The starting design is a 76-residue minibinder that sets three helices against an acidic surface of a phage XkdN-like protein from Bacillales.

Target sequence: MYKCLHYLKVDGVYLDKGKETDLKNLSSEEISRLIKTGVVSKVAATNEISFELPDDDKNVVLDGELTEEQVRQELLNKIPHAVAVKELEILGASFRKNASLENLVELILANEEYENHFMDYIDDNEL

Starting binder sequence: SPASALSDRSAARFLMFLKLVFKVLLPRAKSRDPAAAKRRIAALLRRNFERKAPRMADRAYFTERFRRMVARLLAQ

Predicted starting complex, target first:
């Protein structure tokens, strides 16, 4: 059972804000996207659902992954050039040390081991 | 049918997606108890990680990486 937080069209029917529906014809992914964007919230039987937290967290399916472009932007935004050089040297990569960060990032994206290393680095060192 | 095995790349990108979800959801929680809000969101991430973890070739590595990531998010 879900509560509409916005005006919503589902199954050819318009639902006003505050209306409750079971969203029977939507996939779990579609429901998760509506919850993620704040269009609906799950109504649960417990009083904890009165929290302003999404009440859908127990049934939400998260099945996404960053795109290559999102990864590129994370690397460009989070990895200083000096760190890229140092960590690529530790990994044993072959590259020109004066290459631009953009070129080093393309090298990182081309190799799954390098990408994993730098994403782990970002996760461990992000402020 | 069972889902295909996840590459290490896809597993890493899924973990970073989960981190993004935490950062998007926390400000929207509008909770009077921020620590409880963090724990509820972390539990959401944990359930979804555990659902995908059996597909990961290096499950032990990504499980530990996930645990470190969640610990850091909860400490903020």
């Amino acid at each position: 059972m879900y509560k509409c937080l916005h005006y919503l069209k589902v199954d050819g029917v318009y639902l006003d804000k505050g209306k409750e529906t079971d969203l029977k014809n939507l996939s779990s992914e579609e429901i998760s996207r509506l919850i993620k964007t704040g269009v609906v919230s799950k109504v649960a039987a417990t009083n904890e659902i009165s929290f302003e937290l999404p009440d859908d967290d127990k049934n939400v399916v998260l099945d996404g992954e960053l795109t290559e472009e999102q990864v590129r932007q994370e690397l460009l935004n989070k990895i200083p050039h000096a760190v890229a050089v140092k960590e690529l040297e530790i990994l044993g990569a072959s590259f020109r040390k004066n290459a631009s960060l953009e070129n080093l990032v393309e090298l990182i994206l081309a190799n799954e081991e390098y990408e994993n290393h730098f994403m782990d680095y970002i996760d461990d060192n992000e402020l | 049918s069972p889902a295909s095995a996840l590459s290490d790349r896809s597993a890493a990108r899924f973990l970073m997606f989960l981190k993004l979800v935490f950062k998007v959801l926390l400000p929207r929680a509008k909770s009077r108890d921020p620590a409880a809000a963090k724990r509820r969101i972390a539990a959401l991430l944990r359930r979804n990680f555990e659902r995908k973890a059996p597909r990961m070739a290096d499950r032990a590595y990504f499980t530990e990486r996930f645990r470190r990531m969640v610990a850091r998010l909860l400490a903020q």

The binder's first helix reaches from the target's loop around Leu62 and Leu66 to the helix bearing Glu112, Glu115 and Met119. Its second helix follows the target's loop from Leu53 to Asp63, and its third faces the target's Asp120 and Asp124. All structures and effects on binding described here are calculated, and none is measured. Each mutant is compared with the baseline, the best design so far.

The first mutant changes arginine 13 to tyrosine and alanine 29 to glycine, and is computed to be strongly unfavorable. On the first helix, Arg13 forms a salt bridge with the target's Glu115 and lies against its Leu66, Glu68 and Val71, while the binder's loop residue Ala29 has no lasting contact. Tyrosine cannot supply that charge, a plausible cause, but the mutant has no reliable pose to inspect.

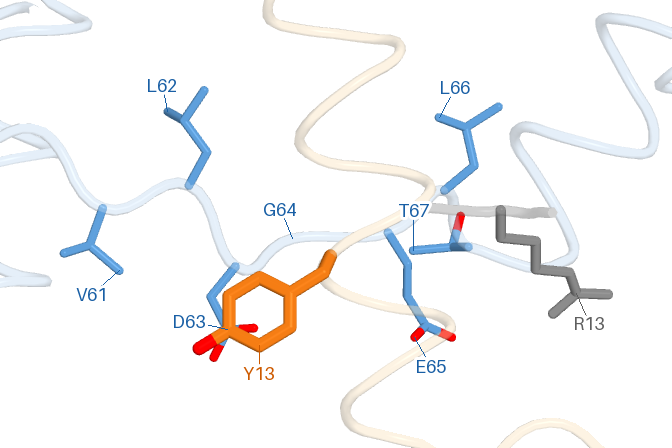
Arginine 13 to tyrosine, overlaid on the baseline pose, with the old side chain gray, the new one orange and target residues Val61 to Thr67 blue. Each close-up shows one of several predicted models, with close polar atoms joined by dashes; some don't hold up in repeat predictions, and the text doesn't count them.

On the second helix, changing leucine 44 to glutamate and leucine 45 to tryptophan is computed to be unfavorable. Leu44 rests on the target's Val60 and Leu62, whereas glutamate only grazes Val60, and Trp45 finds no steady partner. The binder shifts, and its Arg40 loses a salt bridge to the target's Asp57. A charge probably suits this hydrophobic patch poorly, though the bulky tryptophan may contribute.

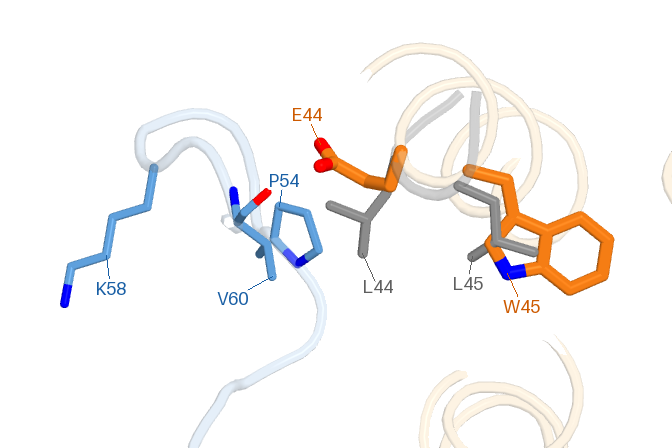
Leucine 44 to glutamate and leucine 45 to tryptophan, near target Pro54, Lys58 and Val60.

Arginine 9 to lysine with arginine 68 to serine also gives an unfavorable prediction. On the first helix, Lys9 stays against the target's Glu112 but lacks arginine's bonds to Glu115 and the Leu109 backbone. On the third, Ser68 gives up salt bridges to the target's Asp120 and Asp124. Either loss could matter, and the lysine shows that keeping a charge need not keep its contacts.

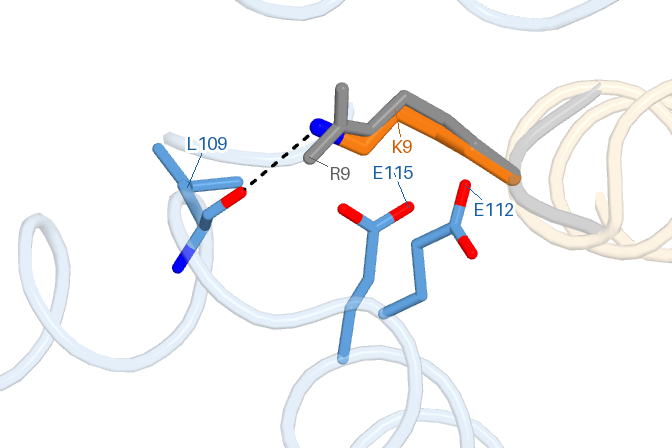
Arginine 9 to lysine, beside target Leu109, Glu112 and Glu115.

Changing arginine 13 to isoleucine and leucine 18 to tyrosine is computed to be highly unfavorable. Isoleucine cannot pair with the target's Glu115, and tyrosine puts a larger, more polar group where Leu18 meets the target's Leu62. No dependable pose emerges, so both explanations are inferences from the baseline.

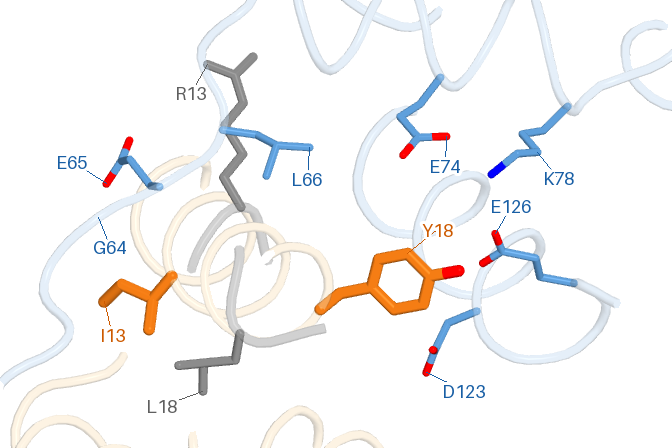
Arginine 13 to isoleucine and leucine 18 to tyrosine, overlaid on the baseline pose with target Gly64, Glu65, Leu66 and Glu74.

A mutant taking arginine 9 to phenylalanine and arginine 68 to tyrosine comes out strongly unfavorable in the calculation. Phe9 makes no stable contact, and Tyr68 only brushes the target's Asp123 and Asp124. The pose moves, and the binder's Arg13 loses its backbone hydrogen bond to the target's Leu66. Together, these rings appear to be poor substitutes for arginines that paired with acids.

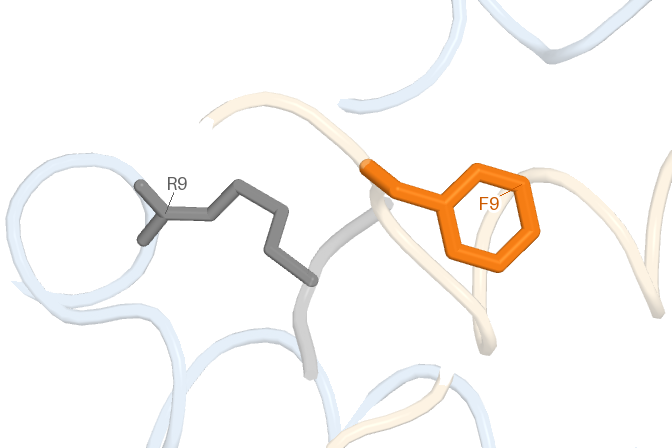
Arginine 9 to phenylalanine, with the old binder overlaid on the new pose and no target residue near enough to draw.

Changing lysine 19 to arginine and valine 24 to alanine, both on the first helix, is computed to be favorable. Arg19 keeps the salt bridge to the target's Asp123 and adds one to Glu126, as suits a broad guanidinium group. Ala24 lightly touches the target's Ile49, which the binder's Phe17 and Leu20 now also meet. These gains seem to outweigh losses that include the bridge from binder Arg72 to target Asp124. Both edits enter the baseline.

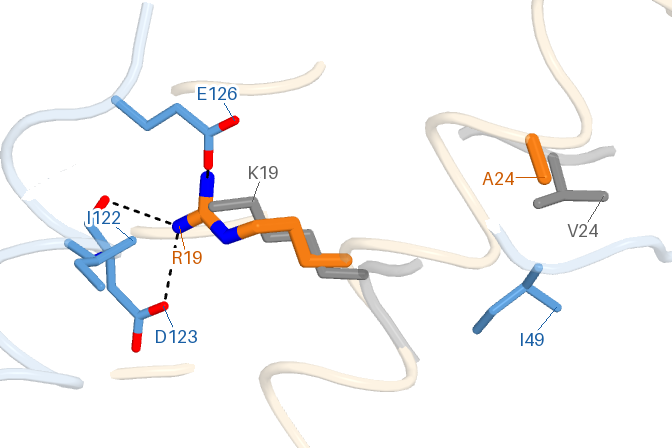
Lysine 19 to arginine and valine 24 to alanine, with target Ile49, Ile122, Asp123 and Glu126.

For arginine 9 to leucine with glutamine 76 to methionine, the computed effect is unfavorable. Leu9 still lies against the target's Glu112 and Glu115, but the salt bridge and the hydrogen bond to its Leu109 are gone. At the binder's tip, Met76 touches the target's Leu127 just as glutamine does, so the polar bonds at position 9 are the likelier loss.

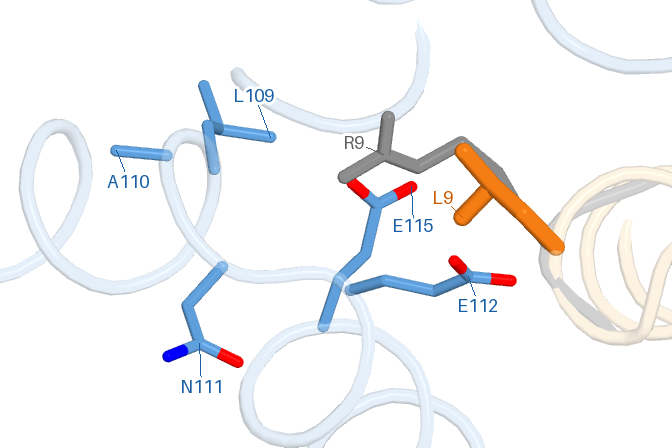
Arginine 9 to leucine, among target Leu109, Glu112 and Glu115.

Serine 10 to glutamine with alanine 12 to glycine is computed to be favorable. Before and after, these first-helix positions only skim the target, position 10 at Glu65 and position 12 at Asn116 and Met119. Nearby, the binder's Asp8 and Phe62 gain contacts with the target's Asn116 while other contacts lapse. The contacts offer no clear explanation, but both edits are carried forward.

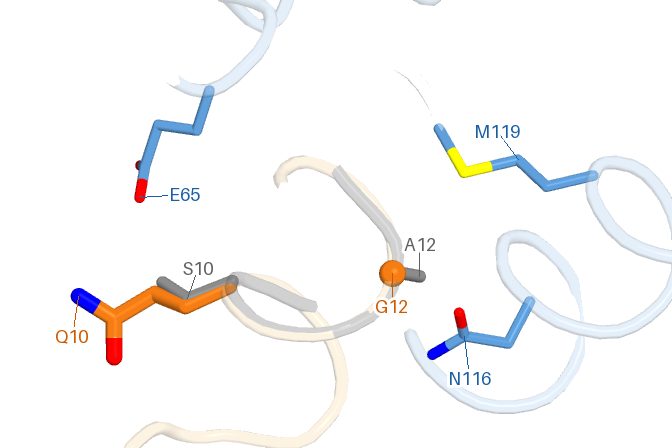
Serine 10 to glutamine and alanine 12 to glycine, near target Glu65, Asn116 and Met119.

On the third helix, arginine 65 to serine with arginine 72 to lysine is predicted to be unfavorable. Ser65 hydrogen bonds to the target's Asp120 but drops the bond to Asn116. Lys72 still touches the target's Asp124, yet loses the bond to its backbone and the contact with Glu126. The smaller side chains may cover too little of this surface.

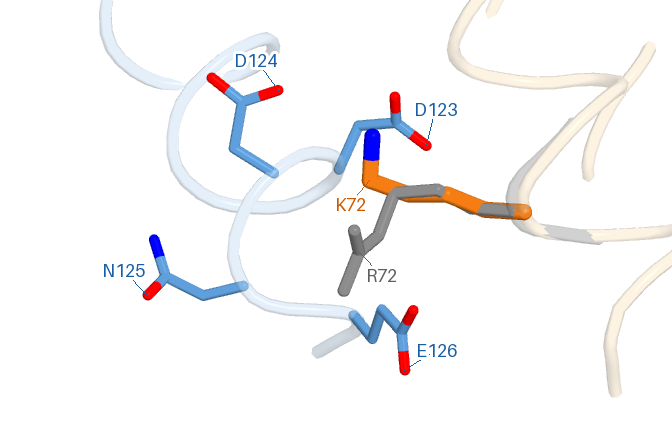
Arginine 72 to lysine, facing target Asp123 through Glu126.

Changing glycine 12 to histidine and phenylalanine 17 to histidine is computed to be about neutral, so the baseline stays. His12 hydrogen bonds to the target's Asn116 and Asp120. His17 bonds to the backbone of the target's Val61 but leaves Leu62, and the binder's Asp8 loses contacts. New hydrogen bonds need not bring a net gain, perhaps because polar groups must shed water to form them.

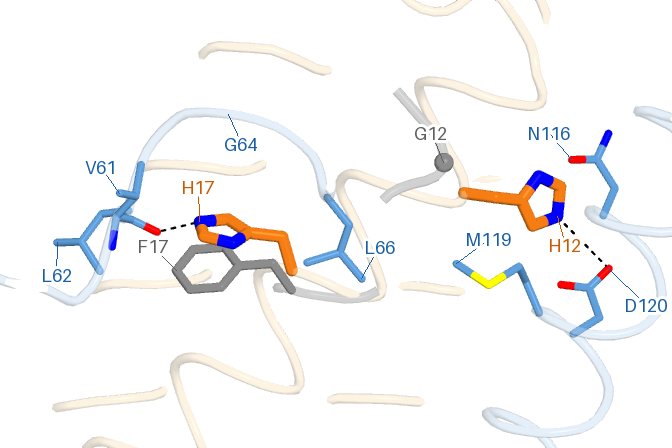
Glycine 12 to histidine and phenylalanine 17 to histidine, with target Val61, Leu62, Asn116 and Asp120.

Aspartate 8 to serine with arginine 72 to tyrosine leaves the prediction essentially unchanged and is not kept. Ser8 removes a negative charge beside the target's Glu112 and retains the backbone bond to its Asn116. Tyr72 lies along the target's Asp124 to Glu126 and bonds to the Glu126 backbone. In this pairing, at least, position 72 can do without a positive charge.

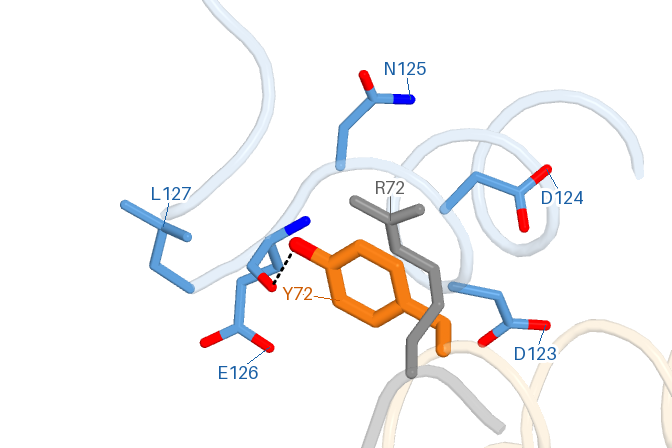
Arginine 72 to tyrosine, alongside target Asp123 through Leu127.

The mutant changing phenylalanine 62 to valine and arginine 72 to glutamate is computed to be strongly unfavorable. On the third helix, Val62 loses the ring's contact with the target's Asn116. Glu72 leaves the target's Asp124 and Glu126 and meets only Leu127. Repulsion from this acidic stretch is a likely cause, possibly compounded by the missing ring.

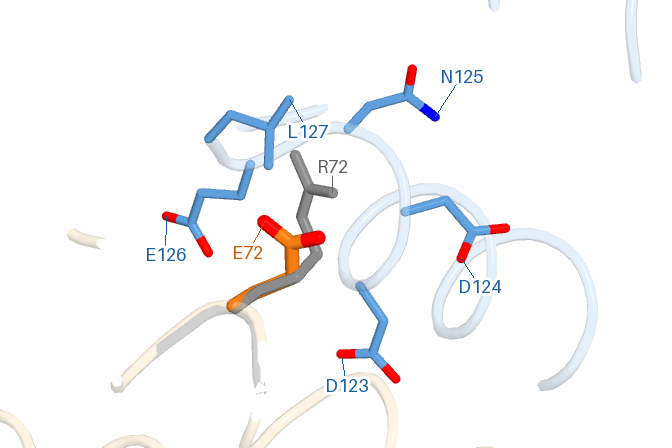
Arginine 72 to glutamate, with target Asp123 through Leu127.

An unfavorable result is computed for arginine 13 to glutamine with lysine 30 to arginine. Gln13 still touches the target's Val71, but trades the Glu115 salt bridge for a hydrogen bond and lets go of Leu66 and Glu68. Binder position 30, in a loop, has no steady contact either way, which points to arginine's reach and charge at position 13.

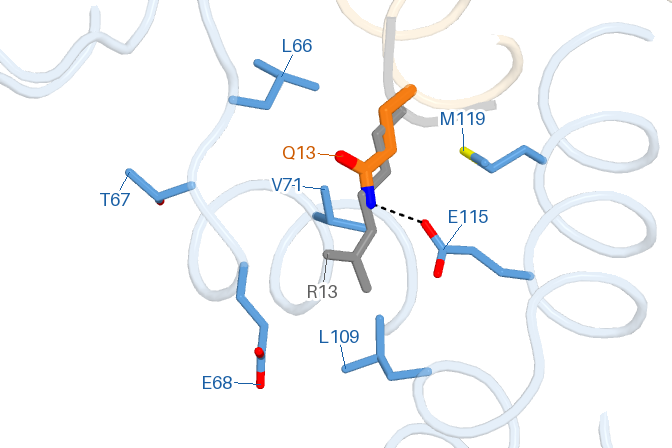
Arginine 13 to glutamine, among target Leu66, Glu68, Val71 and Glu115.

Changing methionine 16 to lysine and isoleucine 41 to aspartate is computed to be unfavorable by a wide margin. Met16, on the first helix, sits against the target's Leu66 and Met119, and Ile41, on the second, just reaches its Leu53. Placing charges at these nonpolar sites is probably costly, although there is no trustworthy mutant pose to check.

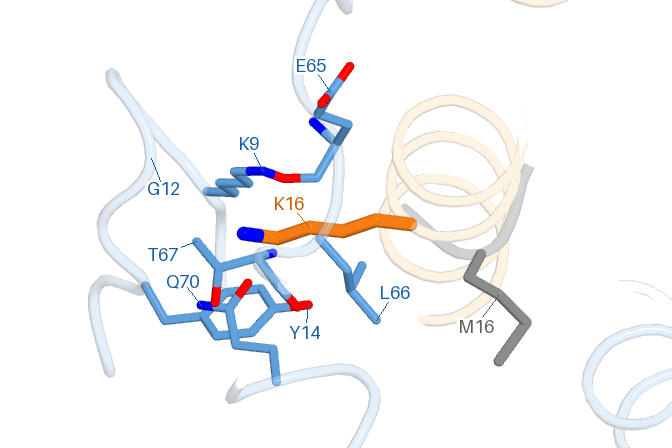
Methionine 16 to lysine, overlaid on the baseline pose near target Glu65, Leu66, Thr67 and Gln70.

Phenylalanine 62 to tryptophan with arginine 65 to leucine is predicted to be unfavorable. Trp62 preserves the contact with the target's Asn116, whereas Leu65 cannot hydrogen bond to it and scarcely reaches the target's Asp120. The loss of arginine's polar tip is the more apparent cause, though the larger ring may share responsibility.

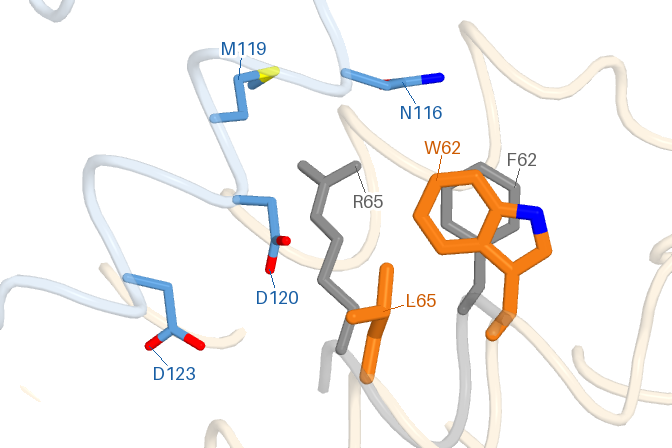
Phenylalanine 62 to tryptophan and arginine 65 to leucine, near target Asn116, Met119 and Asp120.

With phenylalanine 17 to tyrosine and leucine 25 to alanine, the computed effect is roughly neutral, and neither edit is kept. Tyr17 holds the ring's place on the target's Leu62, Gly64 and Glu65 and adds Ile49. Farther along the first helix, Ala25 meets the target's Phe51, while the binder's Arg47 leaves the target's Lys58. The packing seems to rearrange without net benefit.

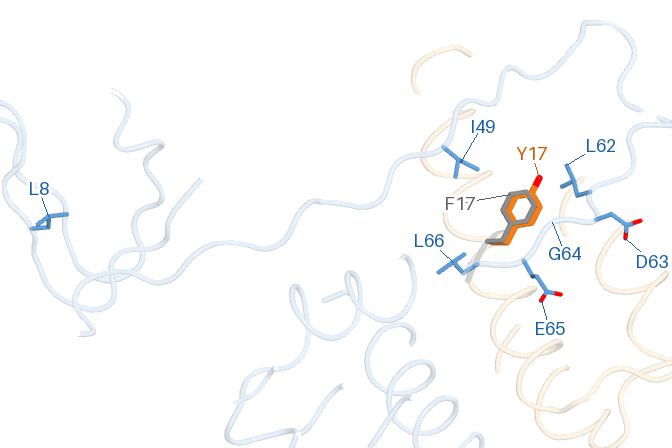
Phenylalanine 17 to tyrosine, against target Ile49, Leu62, Gly64 and Glu65.

Changing methionine 16 to phenylalanine and leucine 20 to glutamine is computed to be favorable, and both edits join the baseline. Phe16 keeps the contacts with the target's Leu66 and Met119 and extends to Glu74 and Ile122. One turn along, Gln20 exchanges contact with the target's Leu66 for a hydrogen bond to Glu74. The ring plausibly fills a largely hydrophobic site while the amide suits its polar rim, but their contributions cannot be separated.

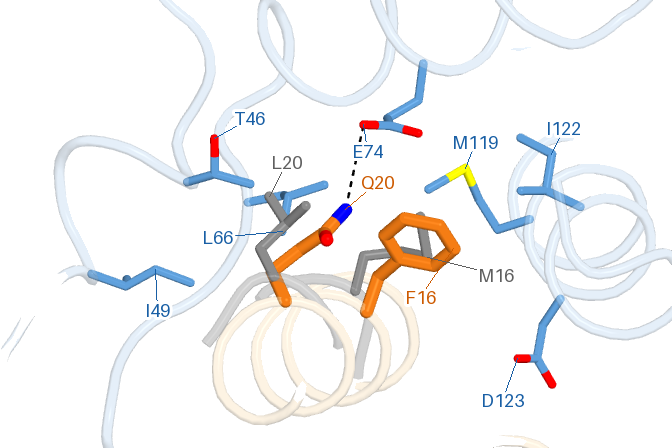
Methionine 16 to phenylalanine and leucine 20 to glutamine, with target Leu66, Glu74, Met119 and Ile122.

This mutant is the best design overall and is computed to be far more favorable than the start. Its new residues are Gln10, Gly12, Phe16, Arg19, Gln20 and Ala24.

Final binder sequence: SPASALSDRQAGRFLFFLRQVFKALLPRAKSRDPAAAKRRIAALLRRNFERKAPRMADRAYFTERFRRMVARLLAQ

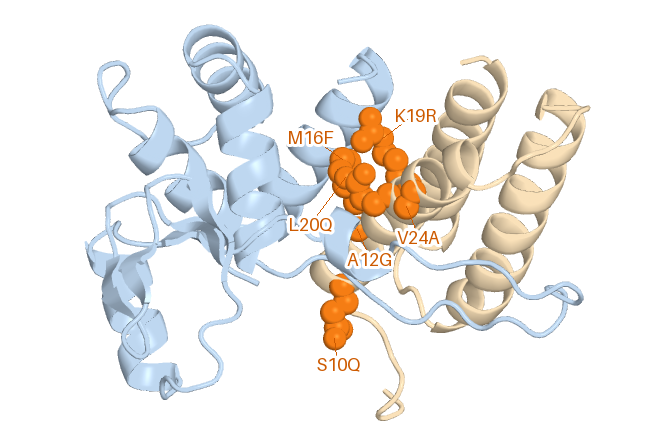
The whole final complex, with the target pale blue, the binder pale orange and side chains that differ from the start as orange spheres.

Against this target, the predictions favor hydrophobic contacts surrounded by arginines. On the binder's first helix, they favor Arg9 and Arg13 around the target's Glu115, since every mutant replacing either fares worse. They also favor a large nonpolar residue at position 16 against the target's Leu66 and Met119, with Phe16 and Gln20 the best pairing tried. Arg19 near the target's Asp123 is favored together with Ala24, as is Gln10 with Gly12. Position 17 accommodates each of the rings tried against the target's loop.

On the second helix, the predictions favor keeping Leu44 on the target's Val60 and Leu62. On the third, they favor Arg65 and Arg68 by the target's Asp120, and a large hydrogen-bonding residue, arginine or tyrosine, at position 72. Because the edits come in pairs, each single-position preference is an inference. The changes to avoid, by these predictions, are charges at the nonpolar sites, an acid facing the target's acidic tail, and side chains that give up the arginines' hydrogen bonds with nothing in return, even when they keep the positive charge.